# Designing a nanobody against a metalloproteinase inhibitor

The surface this nanobody covers is a patch of loops and strands, with both hydrophobic and charged side chains, near the C-terminal end of metalloproteinase inhibitor 2-like isoform X1 from Syngnathinae. All structures and binding effects described here are computed, not measured in a laboratory.

Target sequence: MSWFMKSCTLPLVLLCMWQLQEGAQACSCLRMHPQTLICQADVIIKAKVVAEKYEGEYNNTIKYDIDQTMTFKGPERIFHTVYTQSSSARCGRTLTIGTEYFIAGLLNSEGLLRISLCDYVGPWEVVRAGQLSLVQRYMRNCDCDISYCAAFSCDMSNPTGCLFADWLPFDLICTKRRDGSCAWYKAPVLAK

Starting nanobody: EVQLVESGGGLVQPGGSLRLSCAASGFTDDGLFTAWFRQAPGKEREGVSGINISNGKTYYADSVKGRFTISSDNAKNTVYLQMNSLRPEDTAVYYCARLTAGEVQSPGRALEWYWGKGTLVTVSS

Backbone model:
């Protein structure tokens, strides 16, 4: 075997182990369907990230200055900032300065827009190209409950609403029928 | 008409094996998901195993993982459940169920569960 595999010296071994351990520092989100994230968001906007500043005790908060260019959902005002935790272990969602984002976030009691790793946030070009039509349909279908079902731990055959499970395709929309029941529907293809 | 027909049930001793089959006919699509459920007397129906038809990914309840294997033969429109190391608590009626749009005339393409009539599996000495 090569010397390079045996040449992982003590400092290199410690660095390798650090890389593996840091990858295990995990934010724990409730398992939610994307439709639930969109329906529960207080504010949904398109915005360019302009600047960042670390704030708060021990620099535990990132304030992003943003240039909001589009509104999909929210109060009739323009947001100039978005806040998140500074560490991913605390579910902070870092953004790239100069990038436009699709941001679905929550307002706290002070009316500040906050985001986390558990929120629907992504680069605008990615969302626009592959997800936006589906997201807009989610926004129109917020009157159904979507419950997470790990493995086969629940009765997936008896939905009083839509059951979300790991095996379910992501291109489904939970929609209320006229009789008041909810069901999974396939989303139409974007370019038909 | 759409049908799911289970077969392969029967009486088997503890530690034995059975292979269940679920043949689908009359459906106009391949379906999204096919699963086996079981119901013992006096108990609620519970999920056993499932397979995503399009990508072949398999899922198991914890109580059967390592003992049961689900597979599909899409050319025959049939799903199998190989049950090994059977225990008395596996005694139940086993139902095949398919999540699909079903018959073609479903506007809006709502997904529904379609059920077979079940096949009895008895595990006793």
């Amino acid at each position: 075997m090569s010397w390079f595999m045996k040449s992982c010296t003590l400092p290199l071994v410690l660095l390798c182990m650090w890389q593996l351990q840091e990858g295990a520092q995990a934010c724990s989100c409730l398992r939610m369907h994307p439709q639930t994230l969109i329906c529960q968001a207080d504010v949904i906007i398109k915005a360019k990230v302009v600047a960042e500043k670390y704030e708060g005790e021990y620099n535990n908060t990132i304030k992003y200055d943003i240039d909001q260019t589009m509104t999909f959902k929210g109060p009739e005002r323009i947001f100039h900032t978005v806040y998140t935790q500074s560490s991913s272990a605390r579910c902070g969602r870092t953004l790239t300065i100069g990038t436009e984002y699709f941001i679905a976030g929550l307002l706290n009691s002070e009316g500040l827009l906050r985001i986390s790793l558990c929120d629907y946030v992504g680069p605008w070009e990615v969302v626009r190209a592959g997800q936006l039509s589906l997201v807009q349909r989610y926004m129109r279908n917020c009157d159904c409950d979507i419950s997470y079902c790990a493995a086969f731990s629940c009765d997936m055959s008896n939905p009083t609403g839509c059951l979300f499970a790991d095996w379910l395709p992501f291109d489904l929309i939970c929609t209320k029928r006229r009789d008041g029941s909810c069901a999974w529907y396939k989303a139409p293809v974007l370019a038909k | 008409e759409v049908q799911l027909v289970e077969s392969g049930g029967g009486l088997v001793q503890p530690g034995g094996s059975l292979r269940l089959s679920c043949a689908a006919s009359g459906f106009t699509d391949d379906g999204l998901f096919t699963a086996w459920f079981r119901q013992a007397p006096g108990k609620e129906r519970e999920g056993v195993s499932g397979i995503n038809i399009s990508n072949g990914k398999t899922y198991y309840a914890d109580s059967v993982k390592g003992r049961f294997t689900i597979s599909s033969d899409n050319a025959k429109n049939t799903v199998y459940l190989q049950m090994n190391s059977l225990r008395p608590e596996d005694t139940a009626v086993y139902y095949c169920a398919r999540l699909t749009a079903g018959e073609v005339q479903s506007p809006g393409r709502a997904l529904e569960w379609y059920w077979g009539k079940g096949t009895l599996v008895t595990v006793s000495s």

Numbering is sequential along each chain and follows no antibody scheme. At the start, binder Phe33 (CDR1) and Tyr59 (CDR2) rest against target Phe152 and Trp167. In CDR3, Ala110 meets target Tyr185, Leu111 meets target Leu172 and Trp184, Glu112 pairs with target Arg177, and Trp113 lies against target Trp167. Framework Trp115 contacts target Ser157.

Each mutant is made from, and compared with, the current lead, meaning the best design so far.

## 1. G50A/G108T

What happens when two glycines, in CDR2 and CDR3, gain side chains?

Prediction: Computed binding goes down. Binder Gly50 grazes target Phe152 and Gly108 grazes target Tyr185, whereas the mutant has no reliable placement. Crowding or reduced backbone freedom could be responsible, at either position.

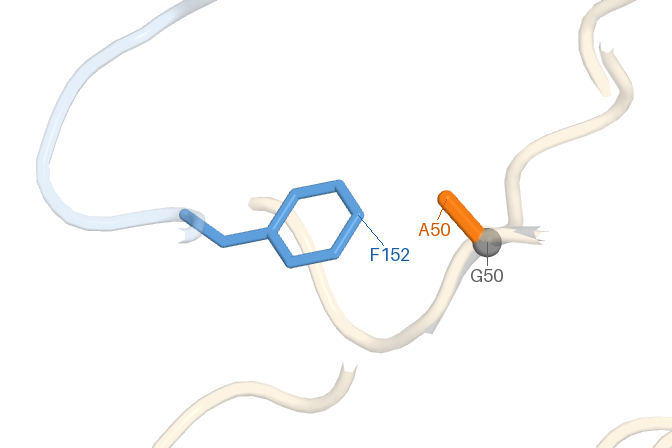
G50A near target Phe152, with the mutant laid onto the earlier pose, the old side chain gray, the new one orange and target residues blue. Throughout, dashed lines are the polar contacts of just the one model drawn; a bond that most other predictions lack is treated as absent in the text.

## 2. Y59R

Can arginine replace the CDR2 tyrosine?

Prediction: The calculation disfavors it. Binder Tyr59 lies against target Phe152 and Trp167, and with arginine the binding arrangement becomes uncertain. A charged group probably suits this aromatic pair poorly.

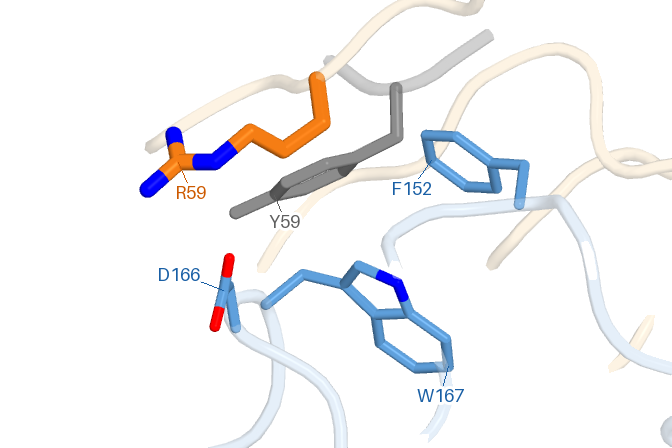
Y59R with target Phe152, Asp166 and Trp167.

## 3. W113Y

How does a smaller aromatic ring fare at this CDR3 position?

Prediction: It is computed to be unfavorable. Binder Trp113 presses against target Trp167, but the tyrosine mutant cannot be placed with confidence. The broad indole ring may supply surface that tyrosine lacks.

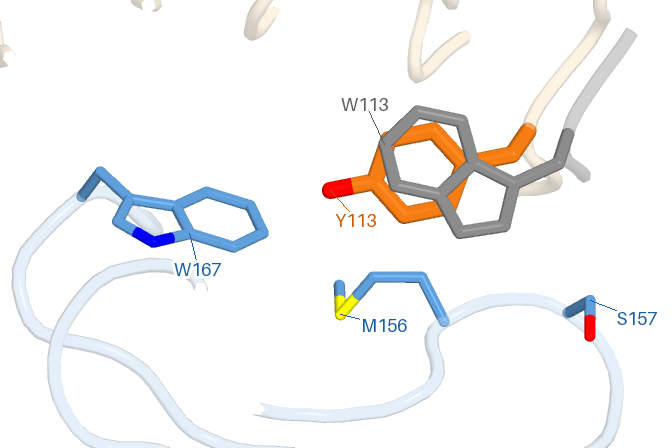
W113Y with target Met156, Ser157 and Trp167.

## 4. A110G

What does removing a methyl group from CDR3 do?

Prediction: Computed binding stays about level, and the change is not kept. Contact with target Tyr185 loosens at this position, while binder Gly108 and Arg109 gain backbone hydrogen bonds to target Tyr185 and Arg177, respectively. These effects may cancel.

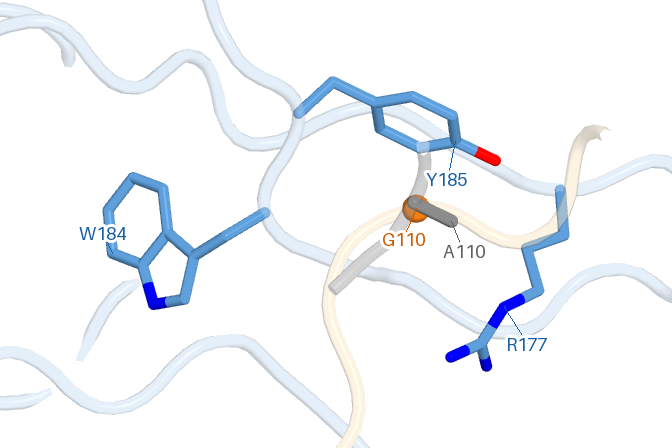
A110G with target Arg177, Trp184 and Tyr185.

## 5. E112S

Can a small, neutral serine stand in for this CDR3 glutamate?

Prediction: The mutant is disfavored by the calculation. Serine cannot reproduce the salt bridge from binder Glu112 to target Arg177, and no dependable complex emerges. That charge pair appears to help anchor the current lead.

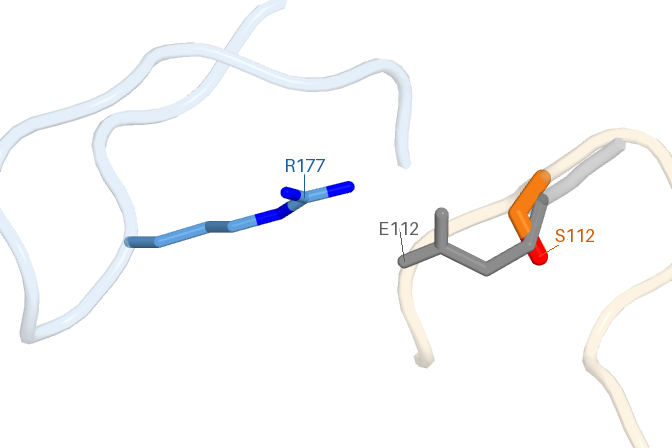
E112S with target Arg177.

## 6. W113N

What if the CDR3 tryptophan becomes a polar asparagine?

Prediction: Computed binding goes down. The ring that meets target Trp167 is gone, and the binder's position is unclear. Together with W113Y, this suggests a need for a large aromatic face.

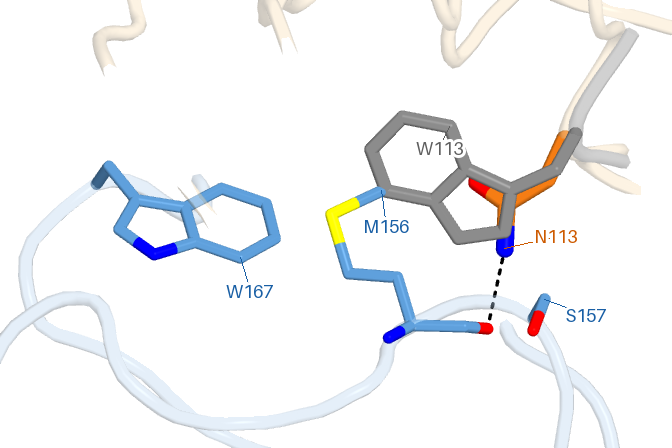
W113N with target Met156, Ser157 and Trp167.

## 7. F33Y/Y59R

How does an added hydroxyl in CDR1 combine with arginine in CDR2?

Prediction: The pair is computed to be unfavorable. Both original residues contact target Phe152 and Trp167, and the mutant finds no convincing fit. Y59R is disfavored alone, so the effect of F33Y remains unknown.

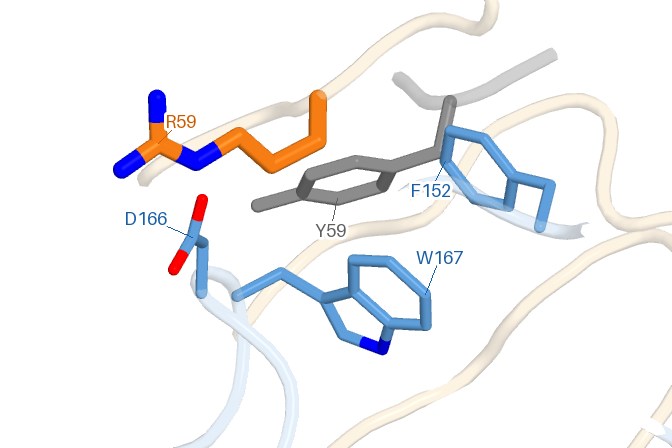
Y59R from this pair, with target Phe152, Asp166 and Trp167.

## 8. R109F

What follows from exchanging a CDR3 arginine for phenylalanine?

Prediction: The calculation disfavors the exchange. Binder Arg109 only brushes target Trp184, Tyr185 and Lys186, yet the mutant cannot be reliably positioned. Such light contacts do not explain the result.

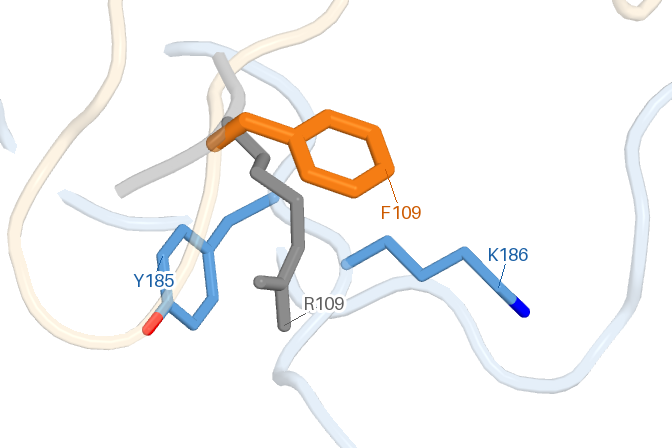
R109F with target Tyr185 and Lys186.

## 9. Y59K

Does lysine suit the CDR2 tyrosine's place?

Prediction: Computed binding goes down. The ring contacting target Phe152 and Trp167 is removed, leaving no trustworthy pose. As with arginine, a flexible, positive side chain seems a poor match.

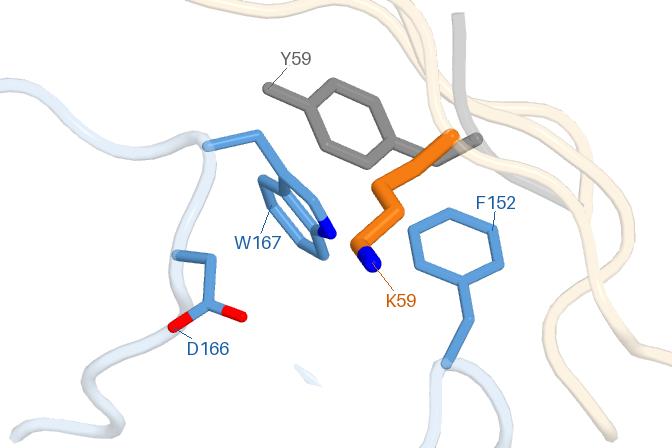
Y59K with target Phe152, Asp166 and Trp167.

## 10. P107G/R109E

What happens when CDR3 loses a proline and reverses a charge?

Prediction: Computed binding is essentially unchanged, so the current lead stays. Binder Glu109 forms a backbone-to-backbone hydrogen bond with target Lys186, and Gly107 now skims target Arg137 and Pro188. Binder Gln105 gains contacts with target Arg177 and Tyr185, including a hydrogen bond to the latter. Extra contacts need not bring a net gain.

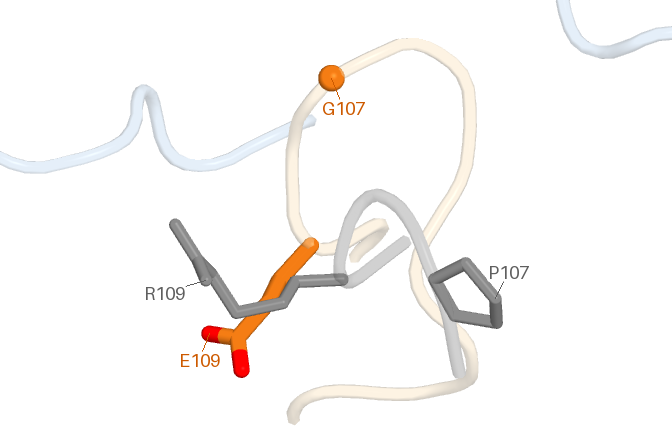
P107G/R109E, with no target residue close enough to draw.

## 11. Y59L

Can aliphatic leucine take over from the CDR2 tyrosine?

Prediction: The change is computed to be about neutral and is not kept. Binder Leu59 retains target Phe152 and Trp167 and adds Ala151, while binder Phe33 loses its packing against target Phe152. Given the arginine and lysine results, hydrophobic character seems more important here than aromaticity.

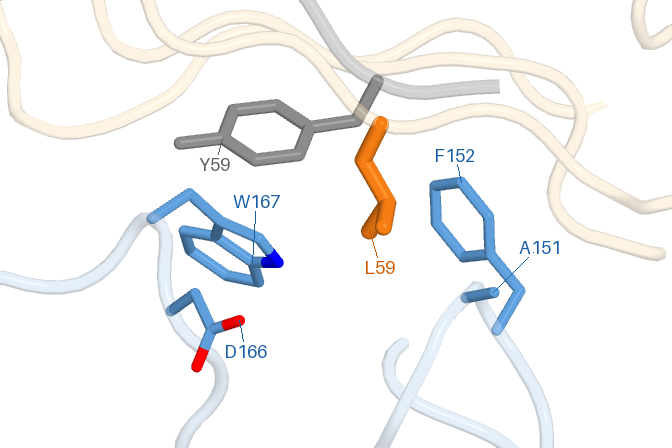
Y59L with target Ala151, Phe152, Asp166 and Trp167.

## 12. E112P

How does proline fare in place of the CDR3 glutamate?

Prediction: It is disfavored by the calculation. Like serine, proline cannot pair with target Arg177, and the complex is poorly defined. It may also distort the neighboring backbone.

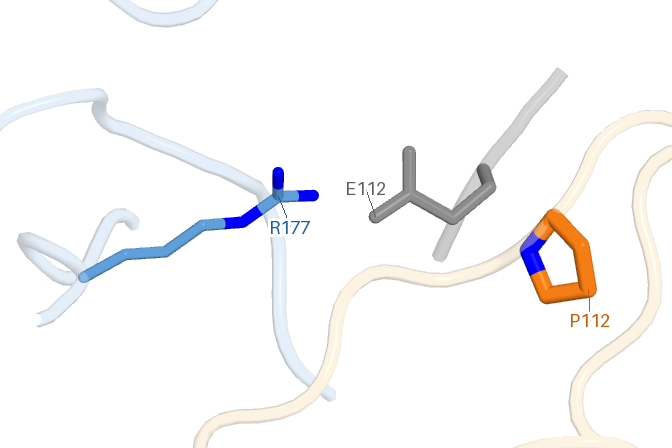
E112P with target Arg177.

## 13. F33E/Y59H

What if two aromatic positions in CDR1 and CDR2 become more polar?

Prediction: Computed binding goes down. Packing against target Phe152 and Trp167 gives way to an uncertain arrangement. Lost hydrophobic surface is a plausible cause, though neither change is tested alone.

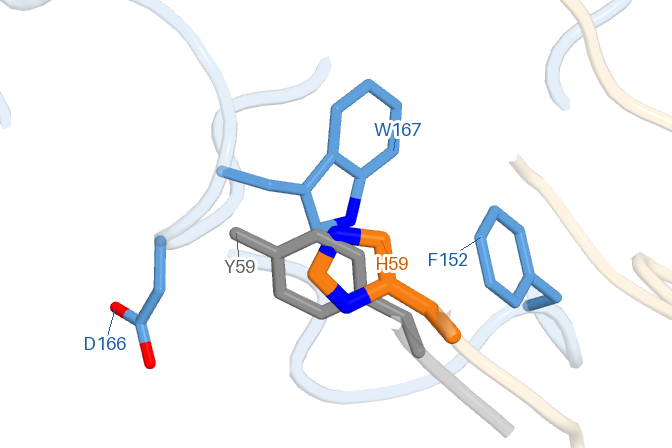
Y59H from this pair, with target Phe152, Asp166 and Trp167.

## 14. L99F

What does a phenyl ring do near the start of CDR3?

Prediction: Computed binding goes up, and this mutant becomes the current lead. Binder Leu99 hardly reaches target Trp167, whereas Phe99 settles against target Trp167, Leu168 and Trp184. The larger side chain probably fills unused hydrophobic space.

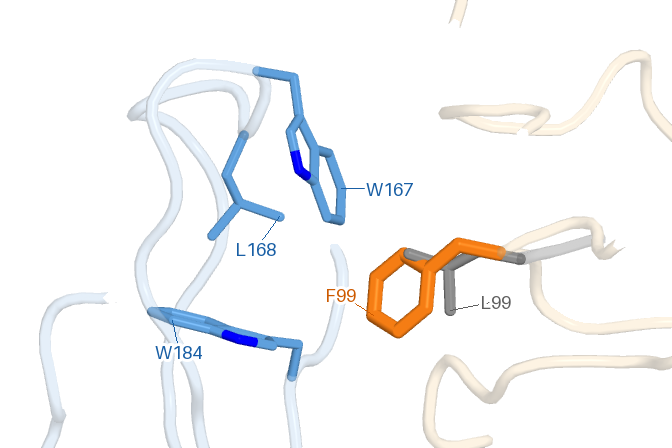
L99F with target Trp167, Leu168 and Trp184.

## 15. P107G/G108D

What happens when a CDR3 proline-glycine pair becomes glycine-aspartate?

Prediction: The calculation favors it, and both changes join L99F in the current lead. Both old residues lightly touch target Tyr185. Now binder Asp108 hydrogen-bonds to it and forms a salt bridge with target Arg177, while Gly107 makes no lasting contact and Phe99 loses target Trp184. The polar links may drive the gain, perhaps helped by glycine's flexibility, but the contributions are not separated.

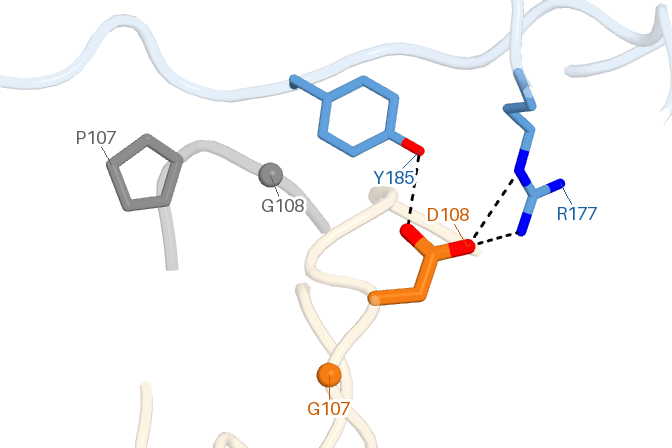
P107G/G108D with target Arg177 and Tyr185, the old binder laid onto the new pose.

## 16. L111F

Does phenylalanine suit the remaining CDR3 leucine position?

Prediction: The change is computed to be unfavorable. Binder Phe111 still meets target Leu172, Trp184 and Lys186 and keeps the backbone hydrogen bond to Trp184. Elsewhere, binder Phe37 gains target Met156 and Phe99 regains target Trp184. However, binder Asp29 loses its salt bridge to target Lys186, Leu32 its contact with target Leu172, and Asp108 its hydrogen bond to target Tyr185. The added bulk may displace these neighbors.

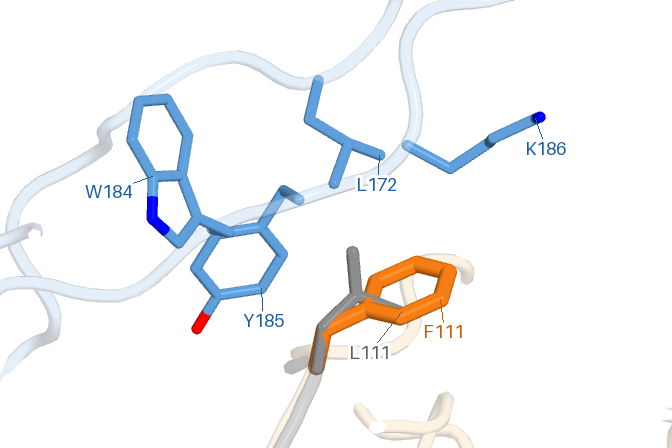
L111F with target Leu172, Trp184, Tyr185 and Lys186.

## 17. A35G

What does trimming a CDR1 alanine to glycine do?

Prediction: Computed binding goes down. A faint contact with target Phe152 disappears, although binder Phe37 and Phe99 gain target Met156 and Trp184, respectively. The contacts offer no clear explanation, but alanine may support the nanobody's own fold.

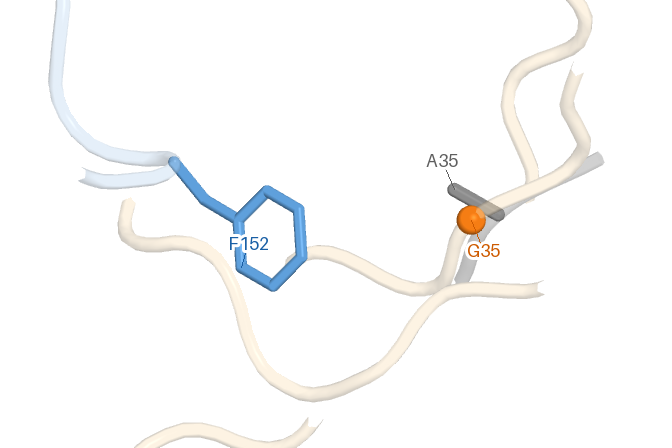
A35G with target Phe152.

## 18. V104D

What if a CDR3 valine becomes a charged aspartate?

Prediction: The change is computed to be favorable and is kept. Neither residue touches the target consistently. Binder Leu32 loses target Leu172, and binder Glu112 loses its salt bridge to target Arg177, so contacts do not account for the gain. Aspartate might suit the loop's shape or solvent exposure better.

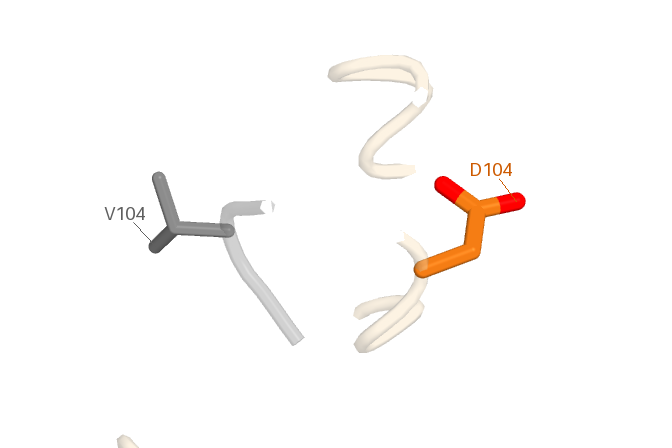
V104D, the old binder laid onto the new pose, with no target residue close enough to draw.

## The final design

The best design overall carries L99F/V104D/P107G/G108D. Its computed binding is far better than that of the starting nanobody, and its interface is predicted with confidence.

Final sequence: EVQLVESGGGLVQPGGSLRLSCAASGFTDDGLFTAWFRQAPGKEREGVSGINISNGKTYYADSVKGRFTISSDNAKNTVYLQMNSLRPEDTAVYYCARFTAGEDQSGDRALEWYWGKGTLVTVSS

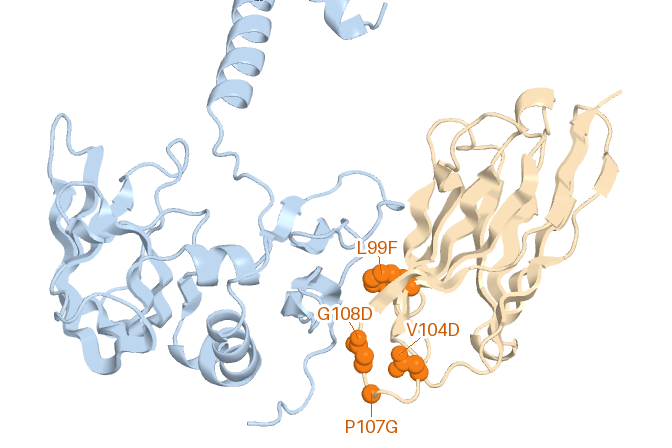
The whole final complex, with the target pale blue, the binder pale orange and side chains that differ from the start as orange spheres.

## What this target wants from a binder

The predictions favor a hydrophobic cluster around target Trp167, built from binder Phe33, Tyr59, Phe99 and Trp113, with the first two also covering target Phe152. Binder position 99 prefers phenylalanine to leucine, position 113 prefers tryptophan to the smaller residues tried, and position 59 accepts tyrosine or leucine.

Beside target Trp184, the predictions favor binder Leu111, which combines side-chain packing with a backbone hydrogen bond. Acidic residues complete the modelled interface: binder Asp29 pairs with target Lys186, and binder Asp108, introduced with Gly107, engages target Arg177 and Tyr185. Binder Asp104 is favored without steady contact. Binder Glu112 is preferred in the starting design, although its salt bridge is absent from the final one.

On the binder, the calculations argue against positive charge at 59, serine or proline at 112, phenylalanine at 109 or 111, and glycine at 35.